The target is a eukaryotic dynein light chain, and the binder is a nanobody.

Target sequence: MSERKAVIKNADMSEEMQEDAIHIAAGAIDKHDLEKDIAANIKKDFDRKYHPTWHCIVGRHFGSYVTHETHNFIYFYLDDRAFLLFKSG

Starting nanobody, numbered straight along the chain as shown: QVQLVESGGGLVQAGGSLRLACIASGRTSSTKQYAWFRQAPGKEREFVAAILRFSGYAYYGESVKGRFTISRDNAKNTVYLQMNRLKPEDTAVYFCAAEENYYTIRFRPSDASFWGQGTQVTVSS

Structure prediction before any mutation:
């Protein structure tokens, strides 16, 4: 229940950036209840550190099909929620 | 497949400092985070500190926060624990641990894939 295990399912991203995504997501979950607010937190932090424009989707069940800039894509689970984070534009 | 060897333990007076090192060898390519745990006689292993391998993001147990600093040197496959303002309560065997393949945000002993043999730290009053 209180375990926060991050499992990377697919990544085209440096290992340092992957770790940033994970710990930023963990922090966003601690601060926000709504998935849209969690996603906004992650997106804004990535825009600040890695430059615009990032997109983030957080949820339990979703399909996705996106185009992303090379080396700027990660899809991971933190517990039972999926996180899609990528740069496009 | 990963071997962890700790060093730097010893006897120190209260208020003093020690720096522990943990050298990782073998097939470390899948290692994601390192941690220090400690175990005093008659007690369970207690989380001390953890560090994410590539970003260097670190987090600490409450009893050591502000006094201990974990760091790593990936070129040397070495993890350090700088222990300042030591107290007799810090007396324990200190163990290095490694987590493979994934990250647990709240690293527990059961999450470790590999353990070192430990190094004794004794803080006298």
């Amino acid at each position: 229940m209180s375990e926060r295990k991050a499992v990377i399912k697919n990544a085209d991203m440096s290992e340092e950036m992957q770790e940033d995504a994970i710990h930023i997501a963990a922090g966003a979950i601690d601060k926000h209840d709504l998935e849209k607010d969690i996603a906004a937190n992650i997106k804004k932090d990535f825009d600040r550190k890695y430059h615009p424009t990032w997109h983030c989707i957080v949820g339990r069940h979703f399909g996705s099909y996106v185009t992303h800039e090379t080396h700027n894509f990660i899809y991971f689970y933190l517990d039972d929620r999926a996180f899609l984070l990528f740069k496009s534009g | 497949q990963v071997q962890l060897v700790e060093s730097g333990g010893g006897l120190v007076q209260a208020g003093g400092s020690l720096r522990l090192a943990c050298i990782a060898s073998g097939r470390t390519s899948s290692t994601k985070q390192y941690a220090w745990f400690r175990q005093a006689p008659g007690k369970e292993r207690e989380f001390v500190a953890a560090i994410l391998r590539f970003s260097g993001y670190a987090y600490y147990g409450e009893s050591v926060k502000g006094r201990f600093t974990i760091s790593r040197d990936n070129a040397k496959n070495t993890v350090y624990l700088q222990m300042n303002r030591l107290k007799p309560e810090d007396t324990a065997v200190y163990f290095c641990a490694a987590e493979e393949n994934y990250y647990t945000i709240r690293f527990r002993p059961s999450d470790a894939s590999f353990w070192g043999q430990g190094t004794q730290v004794t803080v006298s009053s």

Every structure and every outcome described here was computed from modelled complexes of the two proteins, and none was measured.

The first mutant combined two changes, Y59H in CDR2 and R106D in CDR3. Tyr59 had no lasting contact with the target, and Arg106 only grazed the target's Ser2. With both changes in place, the modelled interface improved, so the pair was carried forward as the running best. His59 still made no lasting contact, while Asp106 formed a salt bridge with the target's Arg4. Elsewhere in CDR2, the binder's Tyr57 picked up a hydrogen bond to the target's Asp20 and rested against it. An acidic side chain beside a basic one is a plausible reason for the gain, but the two changes came together, so neither can be given the credit.

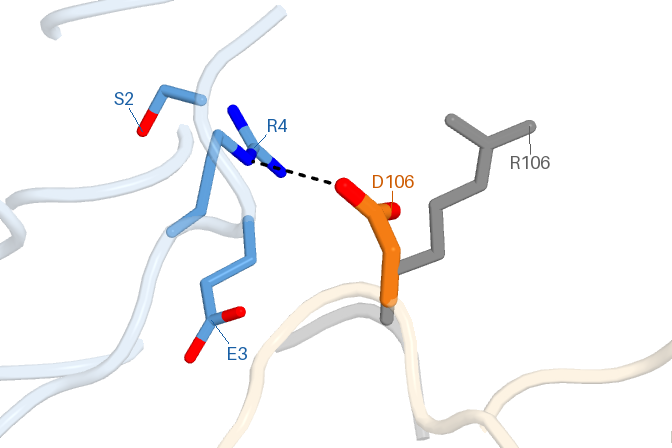
Close-up of R106D near the target's Ser2, Glu3 and Arg4, with the old side chain in gray, the new one in orange and the target's residues in blue. These views use one predicted model apiece and draw its polar contacts as dashes; some don't hold up in repeat predictions, and the text doesn't count them.

The second mutant changed two neighbours in CDR3, Y103M and T104Q. Tyr103 sat at the centre of the interface: its backbone paired with the backbone of the target's Ala6, and its side chain hydrogen-bonded to Glu19 and lay against Glu19 and Ile22. Thr104 made only light contact with the target's Glu3, Arg4 and Lys5. Together the changes were computed to be very unfavorable, and the running best stayed as it was. Met103 kept only its contact with Glu19, and Gln104 touched Arg4 and Lys5 as lightly as before. The backbone pairing of the binder's Ile105 with the target's Arg4 disappeared too. Methionine cannot replace tyrosine's hydroxyl or its ring, which probably contributed, although the share due to T104Q is unknown.

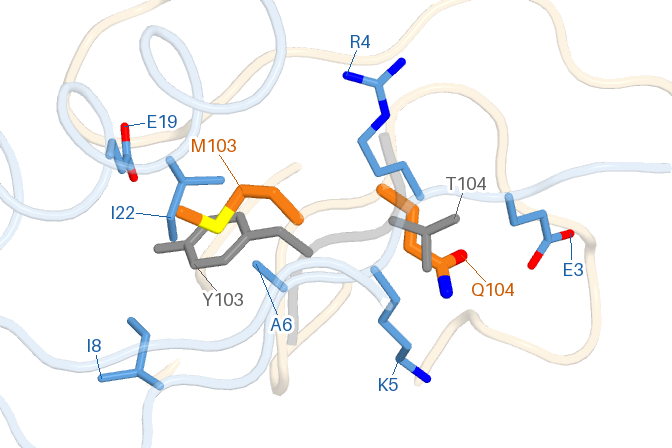
Close-up of Y103M and T104Q with the target's Glu3, Arg4, Lys5, Ala6, Ile8, Glu19 and Ile22.

Next came F54L, in CDR2. Phe54 lay against Glu15 and Glu19 on a helix of the target, and its backbone hydrogen-bonded to Glu19. Predicted affinity fell sharply, and Phe54 was kept. The model could not place Leu54 with any confidence, so there were no new contacts to interpret. The loss of the aromatic ring is the obvious suspect, but this mutant alone could not show how it mattered.

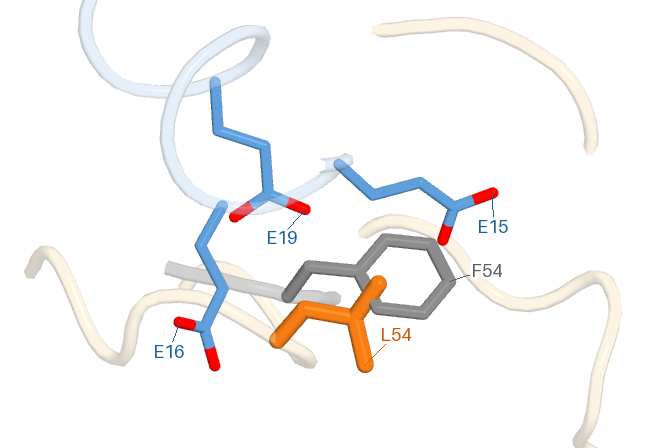
Close-up of F54L with the target's Glu15, Glu16 and Glu19.

T104S then tested CDR3 position 104 by itself. In the running best, Thr104 still made only light contact with Glu3, Arg4 and Lys5 of the target. By the score this mutant was superior, and Ser104 entered the running best. The new side chain itself did little, brushing Arg4 and Lys5. The visible gain was elsewhere, where the binder's Asp111 formed a salt bridge with the target's Lys5, while Ser55 lost some of its contact with Glu19. Serine is slightly smaller than threonine, and that may have let the loop settle a little differently, but the contacts do not prove it.

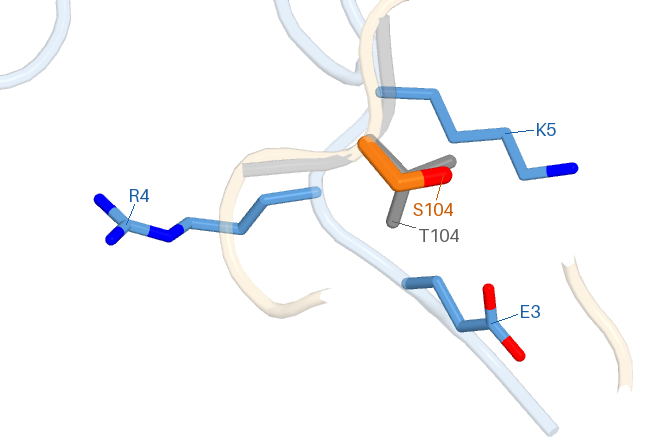
Close-up of T104S with the target's Glu3, Arg4 and Lys5.

The mutant after that carried P109E, further along CDR3. Pro109 had no lasting contact with the target. The change was predicted to be tolerated, with essentially no difference in the result, and the running best kept its proline. Glu109 found no partner on the target either. A side chain that does not reach the other protein has little direct way to help or harm the interface, which fits the flat result.

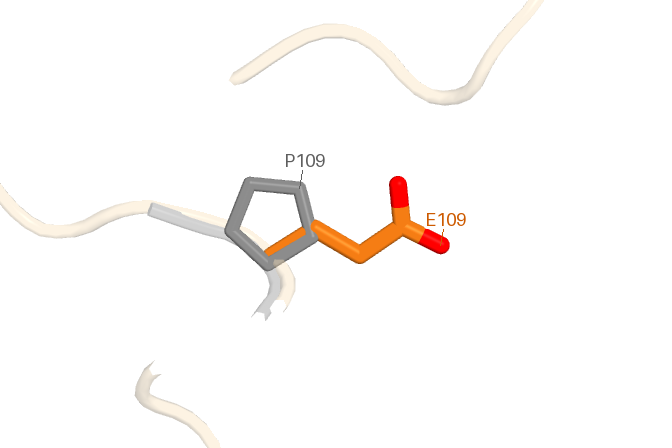
Close-up of P109E, where no target residue is close enough to be drawn.

S55R went into CDR2. Ser55 was small but well connected, with both its backbone and its side chain hydrogen-bonded to the target's Glu19. The modelled interface deteriorated, and Ser55 stayed. This happened even though Arg55 made many contacts: it lay against Glu16, Glu19 and Asp20, formed a salt bridge with Asp20, hydrogen-bonded to Tyr50 and kept the backbone bond to Glu19. Nearby, the binder's Lys32 also gained a salt bridge with Glu15. On the other side of the ledger, Arg55 came close to the target's Lys49, which has the same charge, and the binder's Tyr103 lost its hydrogen bond to Glu19. Those two costs may have outweighed the gains, so a longer list of contacts was not a better interface here.

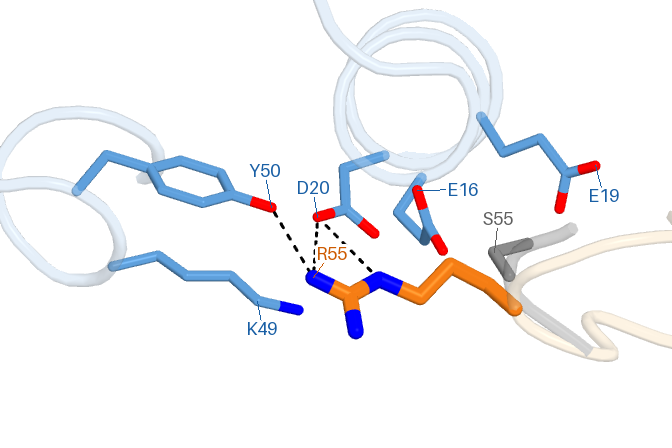
Close-up of S55R with the target's Glu16, Glu19, Asp20, Lys49 and Tyr50.

The next mutant paired R53Y in CDR2 with I105G in CDR3. Arg53 made slight contact with the target's Glu19. Ile105 did more, pairing its backbone with that of Arg4 and resting its side chain against Arg4, Ala26 and Leu78. The double mutant was far inferior by the score, and neither change was kept. Tyr53 touched Glu19 about as lightly as Arg53 had, whereas Gly105 lost all lasting contact. The damage spread to its neighbours: Tyr103 lost both its backbone pairing with Ala6 and its hydrogen bond to Glu19, and Tyr102 came away from Val7. Removing a greasy side chain from the middle of the contact is a likely cause, though the pairing with R53Y leaves some doubt.

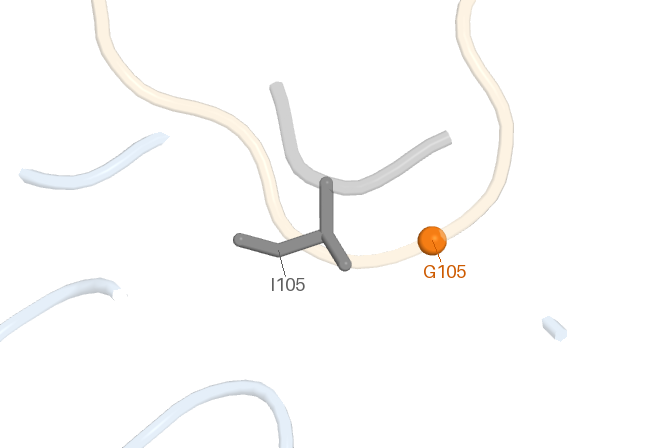
Close-up of I105G, with the old binder laid onto the new pose and no target residue close enough to be drawn.

L52F followed, in CDR2. Leu52 rested against the target's Glu19. Predicted affinity rose, and Phe52 became part of the running best. The larger ring still covered Glu19 and now also reached Ile22, one helical turn further along the target. The backbone of the binder's Arg53 gained a hydrogen bond to Glu19, and Ser55 regained its close contact with that same residue. The simplest reading is that a bigger hydrophobic side chain filled more of the space above the helix.

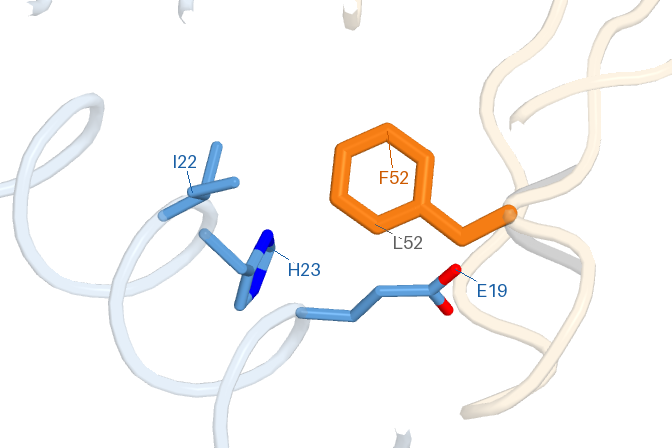
Close-up of L52F with the target's Glu19, Ile22 and His23.

Another double mutant joined F52N with S104E. Phe52 was covering Glu19 and Ile22, and Ser104 was brushing Arg4 and Lys5. This combination was predicted to be highly damaging, and the running best did not change. Neither new side chain could be placed with confidence. Swapping a large aromatic for a small polar group beside Ile22 probably hurt. Glu104, by contrast, would have faced two basic residues, so simple charge does not explain any harm from that half, and the pair cannot be separated.

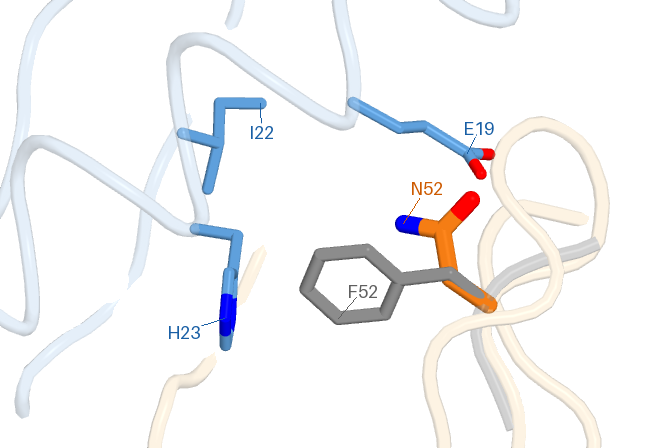
Close-up of F52N, with the variant laid onto the earlier design's pose, and the target's Glu19, Ile22 and His23.

F52K tested the same CDR2 position alone, again starting from a phenylalanine in contact with Glu19 and Ile22. It was computed to be unfavorable, and Phe52 stayed. Lys52 still lay along Glu19 but no longer reached Ile22, and the model showed no salt bridge with the glutamate despite the opposite charges. Ile105 of the binder gained contact with Leu78, which did not make up the difference. Losing the hydrophobic match with Ile22 is a reasonable explanation.

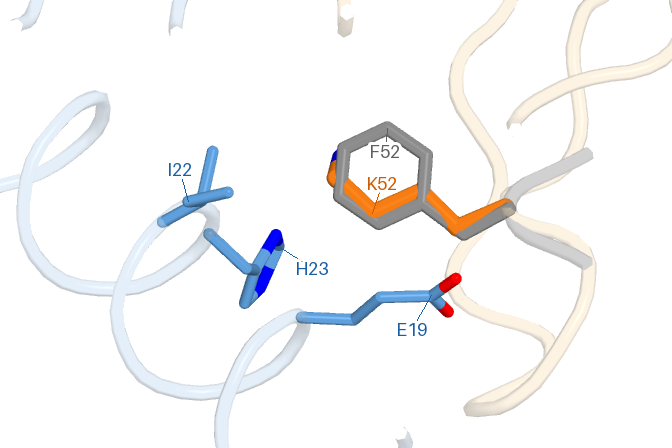
Close-up of F52K with the target's Glu19, Ile22 and His23.

R53K came next in CDR2. Arg53 contributed a hydrogen bond from its backbone to the target's Glu19. The score was practically unchanged, and arginine was retained. Lys53 only skimmed Glu19 and the backbone bond was gone, while Ile105 gained contact with Leu78. The two side chains carry the same charge, and neither did much at the interface, which probably explains why the swap mattered so little.

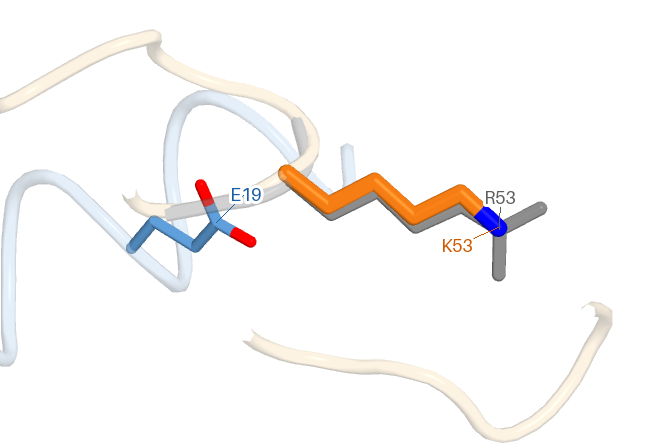
Close-up of R53K with the target's Glu19.

D106Y returned to the CDR3 position that held a salt bridge with the target's Arg4. This mutant was predicted to be neutral, about level with the running best, which kept Asp106. Tyr106 gave up the salt bridge but lay against the same arginine. Contact with an aromatic ring may have compensated for the lost charge pair. Either way, the salt bridge did not look essential in this background.

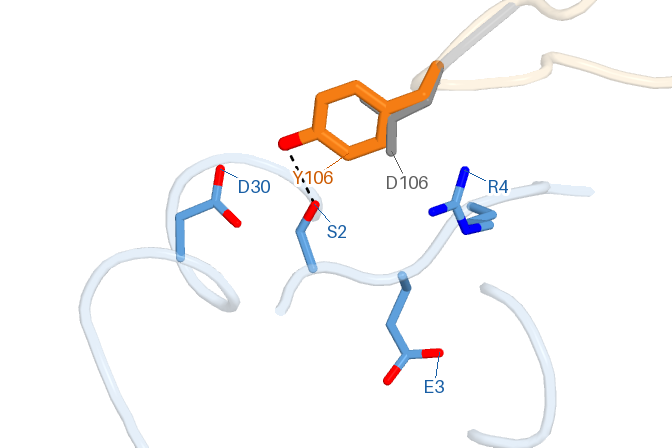
Close-up of D106Y with the target's Ser2, Glu3, Arg4 and Asp30.

F54G was tried in CDR2, where Phe54 still covered Glu15 and Glu19 and held its backbone hydrogen bond to Glu19. The modelled interface deteriorated, and the phenylalanine stayed. Gly54 kept the backbone bond but had no side chain to cover the helix. Arg53 swung into a salt bridge with the target's Glu15 and lost its own backbone bond to Glu19. The missing ring is the likely cost, and the new salt bridge did not repay it.

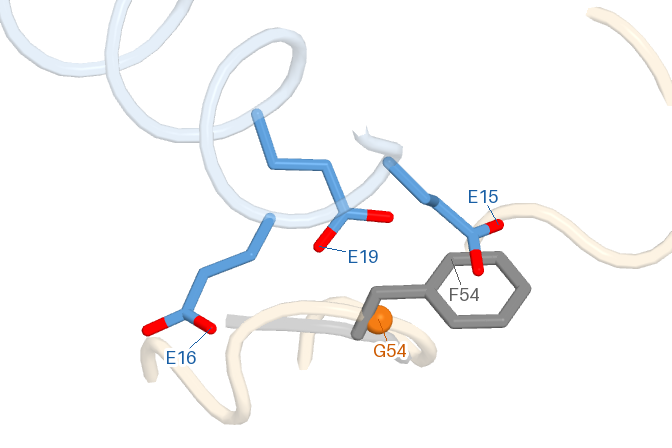
Close-up of F54G with the target's Glu15, Glu16 and Glu19.

F54L was then repeated, this time on a running best that also carried Ser104 and Phe52. Phe54 had the same contacts as before. Once more the change was computed to be severely unfavorable, and it was not kept. Here the model did place Leu54, and it preserved every listed contact with Glu15 and Glu19, including the backbone bond. The only recorded loss was Arg53's backbone bond to Glu19, and R53K had lost that one at no clear cost. The contacts therefore do not explain the size of the drop, nor why leucine fared worse than glycine. All that can be said is that each replacement removed the aromatic ring and each scored lower.

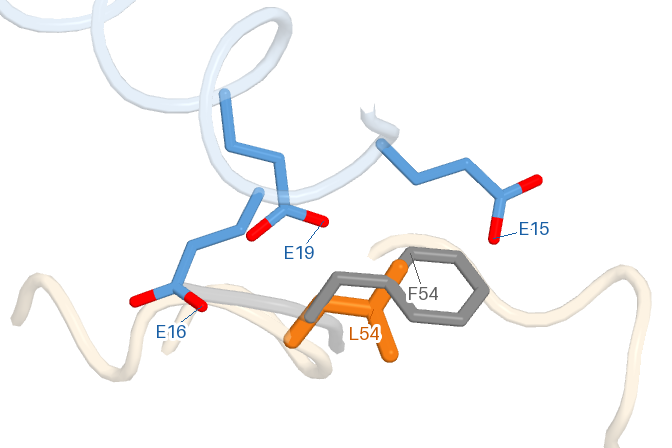
Close-up of F54L in the later background with the target's Glu15, Glu16 and Glu19.

Y103W addressed the central CDR3 tyrosine, which paired with Ala6 through its backbone, hydrogen-bonded to Glu19 and lay against Glu19 and Ile22. The result was about even with the running best, and Tyr103 remained. Trp103 kept all of those interactions and spread further, onto Ala6 and Ile8 of the target strand. Ser55 lost some contact with Glu19 in the process. Tryptophan is also a large aromatic that can hydrogen-bond, so it is a believable stand-in, but the extra contact brought no predicted gain.

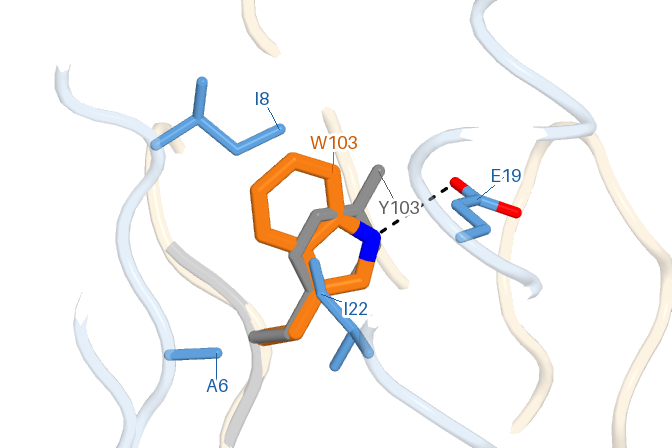
Close-up of Y103W with the target's Ala6, Ile8, Glu19 and Ile22.

S55N returned to the CDR2 serine, whose backbone and side chain both hydrogen-bonded to Glu19. It was predicted to be tolerated, with no real change in the score, and serine was kept. Asn55 held the backbone bond, made a side-chain hydrogen bond to the backbone of Glu19, added another to Asp20 and touched Glu16. Asparagine is small, polar and uncharged, so it could keep the hydrogen bonding without bringing a positive charge near Lys49 as arginine had.

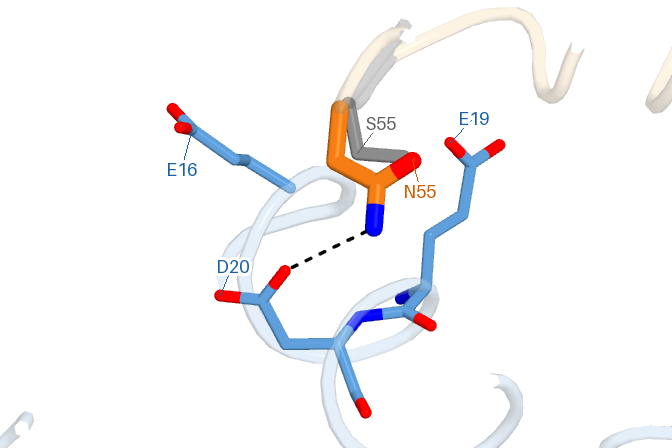
Close-up of S55N with the target's Glu16, Glu19 and Asp20.

Y57N followed in the same loop. Tyr57 hydrogen-bonded to the target's Asp20 and Lys49 and lay against Asp20 and His23. The score barely moved, and the tyrosine stayed. Asn57 kept the bond to Asp20 and the contact with His23 but lost Lys49, while Ile105 gained contact with Leu78. Retaining a polar group that still reached Asp20 may be why the smaller side chain was good enough.

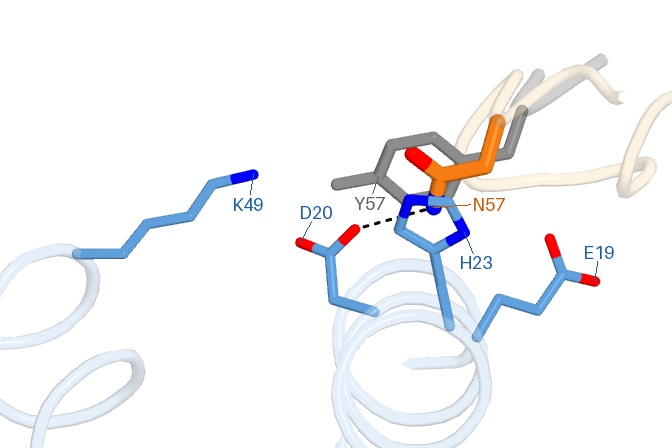
Close-up of Y57N with the target's Glu19, Asp20, His23 and Lys49.

The last mutant was Y103P, at the tyrosine already described. Predicted affinity dropped steeply, and Tyr103 was retained. Pro103 still paired with Ala6 and touched Ile22, but all contact with Glu19 was gone. Phe52 also came away from Ile22, and Arg53 lost its backbone bond to Glu19. New salt bridges from the binder's Lys32 to Glu15 and from its Glu99 to Lys5 did not rescue the design. Proline has neither a hydroxyl nor an aromatic ring, so the loss of tyrosine's side-chain interactions is the likeliest reason.

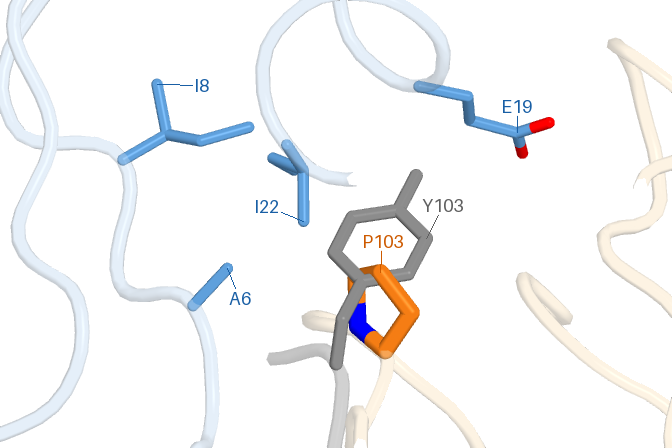
Close-up of Y103P with the target's Ala6, Ile8, Glu19 and Ile22.

The best design overall was therefore the one reached with L52F, which also carries Y59H, R106D and T104S. It was predicted to be far better than the starting nanobody, and its modelled interface was a confident one.

Final nanobody: QVQLVESGGGLVQAGGSLRLACIASGRTSSTKQYAWFRQAPGKEREFVAAIFRFSGYAHYGESVKGRFTISRDNAKNTVYLQMNRLKPEDTAVYFCAAEENYYSIDFRPSDASFWGQGTQVTVSS

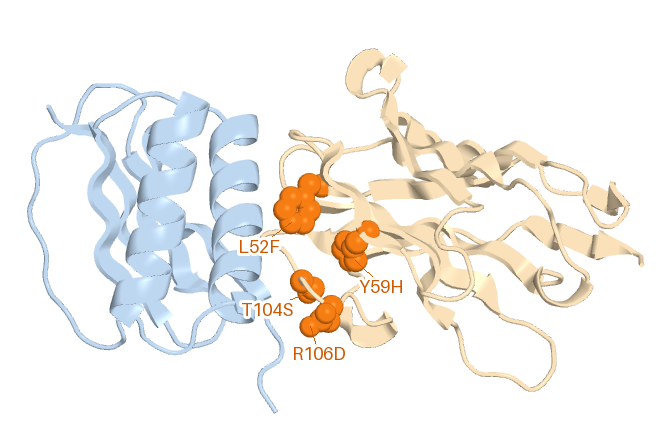
The whole final complex, with the target in pale blue, the binder in pale orange and the side chains that differ from the start shown as orange spheres.

Taken together, the predictions favor a binder that covers the target's helix around Glu15, Glu19 and Ile22 with aromatic side chains, while CDR3 pairs with the edge formed by Arg4 and Ala6. Position 103 carries much of this. It wants a large aromatic that can also hydrogen-bond to Glu19: tyrosine and tryptophan scored alike, proline was far worse, and methionine was far worse in a double mutant. Position 54 wants phenylalanine, since glycine was worse and leucine far worse in both backgrounds, for reasons the contacts only partly reveal. Position 52 favors a large hydrophobic side chain that reaches Ile22. Phenylalanine beat leucine there, lysine lost ground, and asparagine failed alongside another change.

At position 55, a small, uncharged polar residue suits Glu19. Serine and asparagine were equivalent, while arginine ended up near Lys49 and scored worse. Position 57 seems to need only a polar side chain that reaches Asp20, as tyrosine and asparagine did equally well. Ile105 is probably worth keeping as a hydrophobic contact, though glycine was tried there only together with R53Y.

Other positions are more forgiving. Arginine and lysine were interchangeable at 53, as were aspartate and tyrosine at 106, and proline and glutamate at 109, which lies away from the target. At 104, serine was better than threonine, and the larger glutamine and glutamate appeared only in double mutants that failed, so staying small is the cautious choice. What to avoid, on these predictions, is trading the aromatics at 52, 54 and 103 for smaller, flexible or charged side chains, or counting on a new salt bridge to make up for one of them.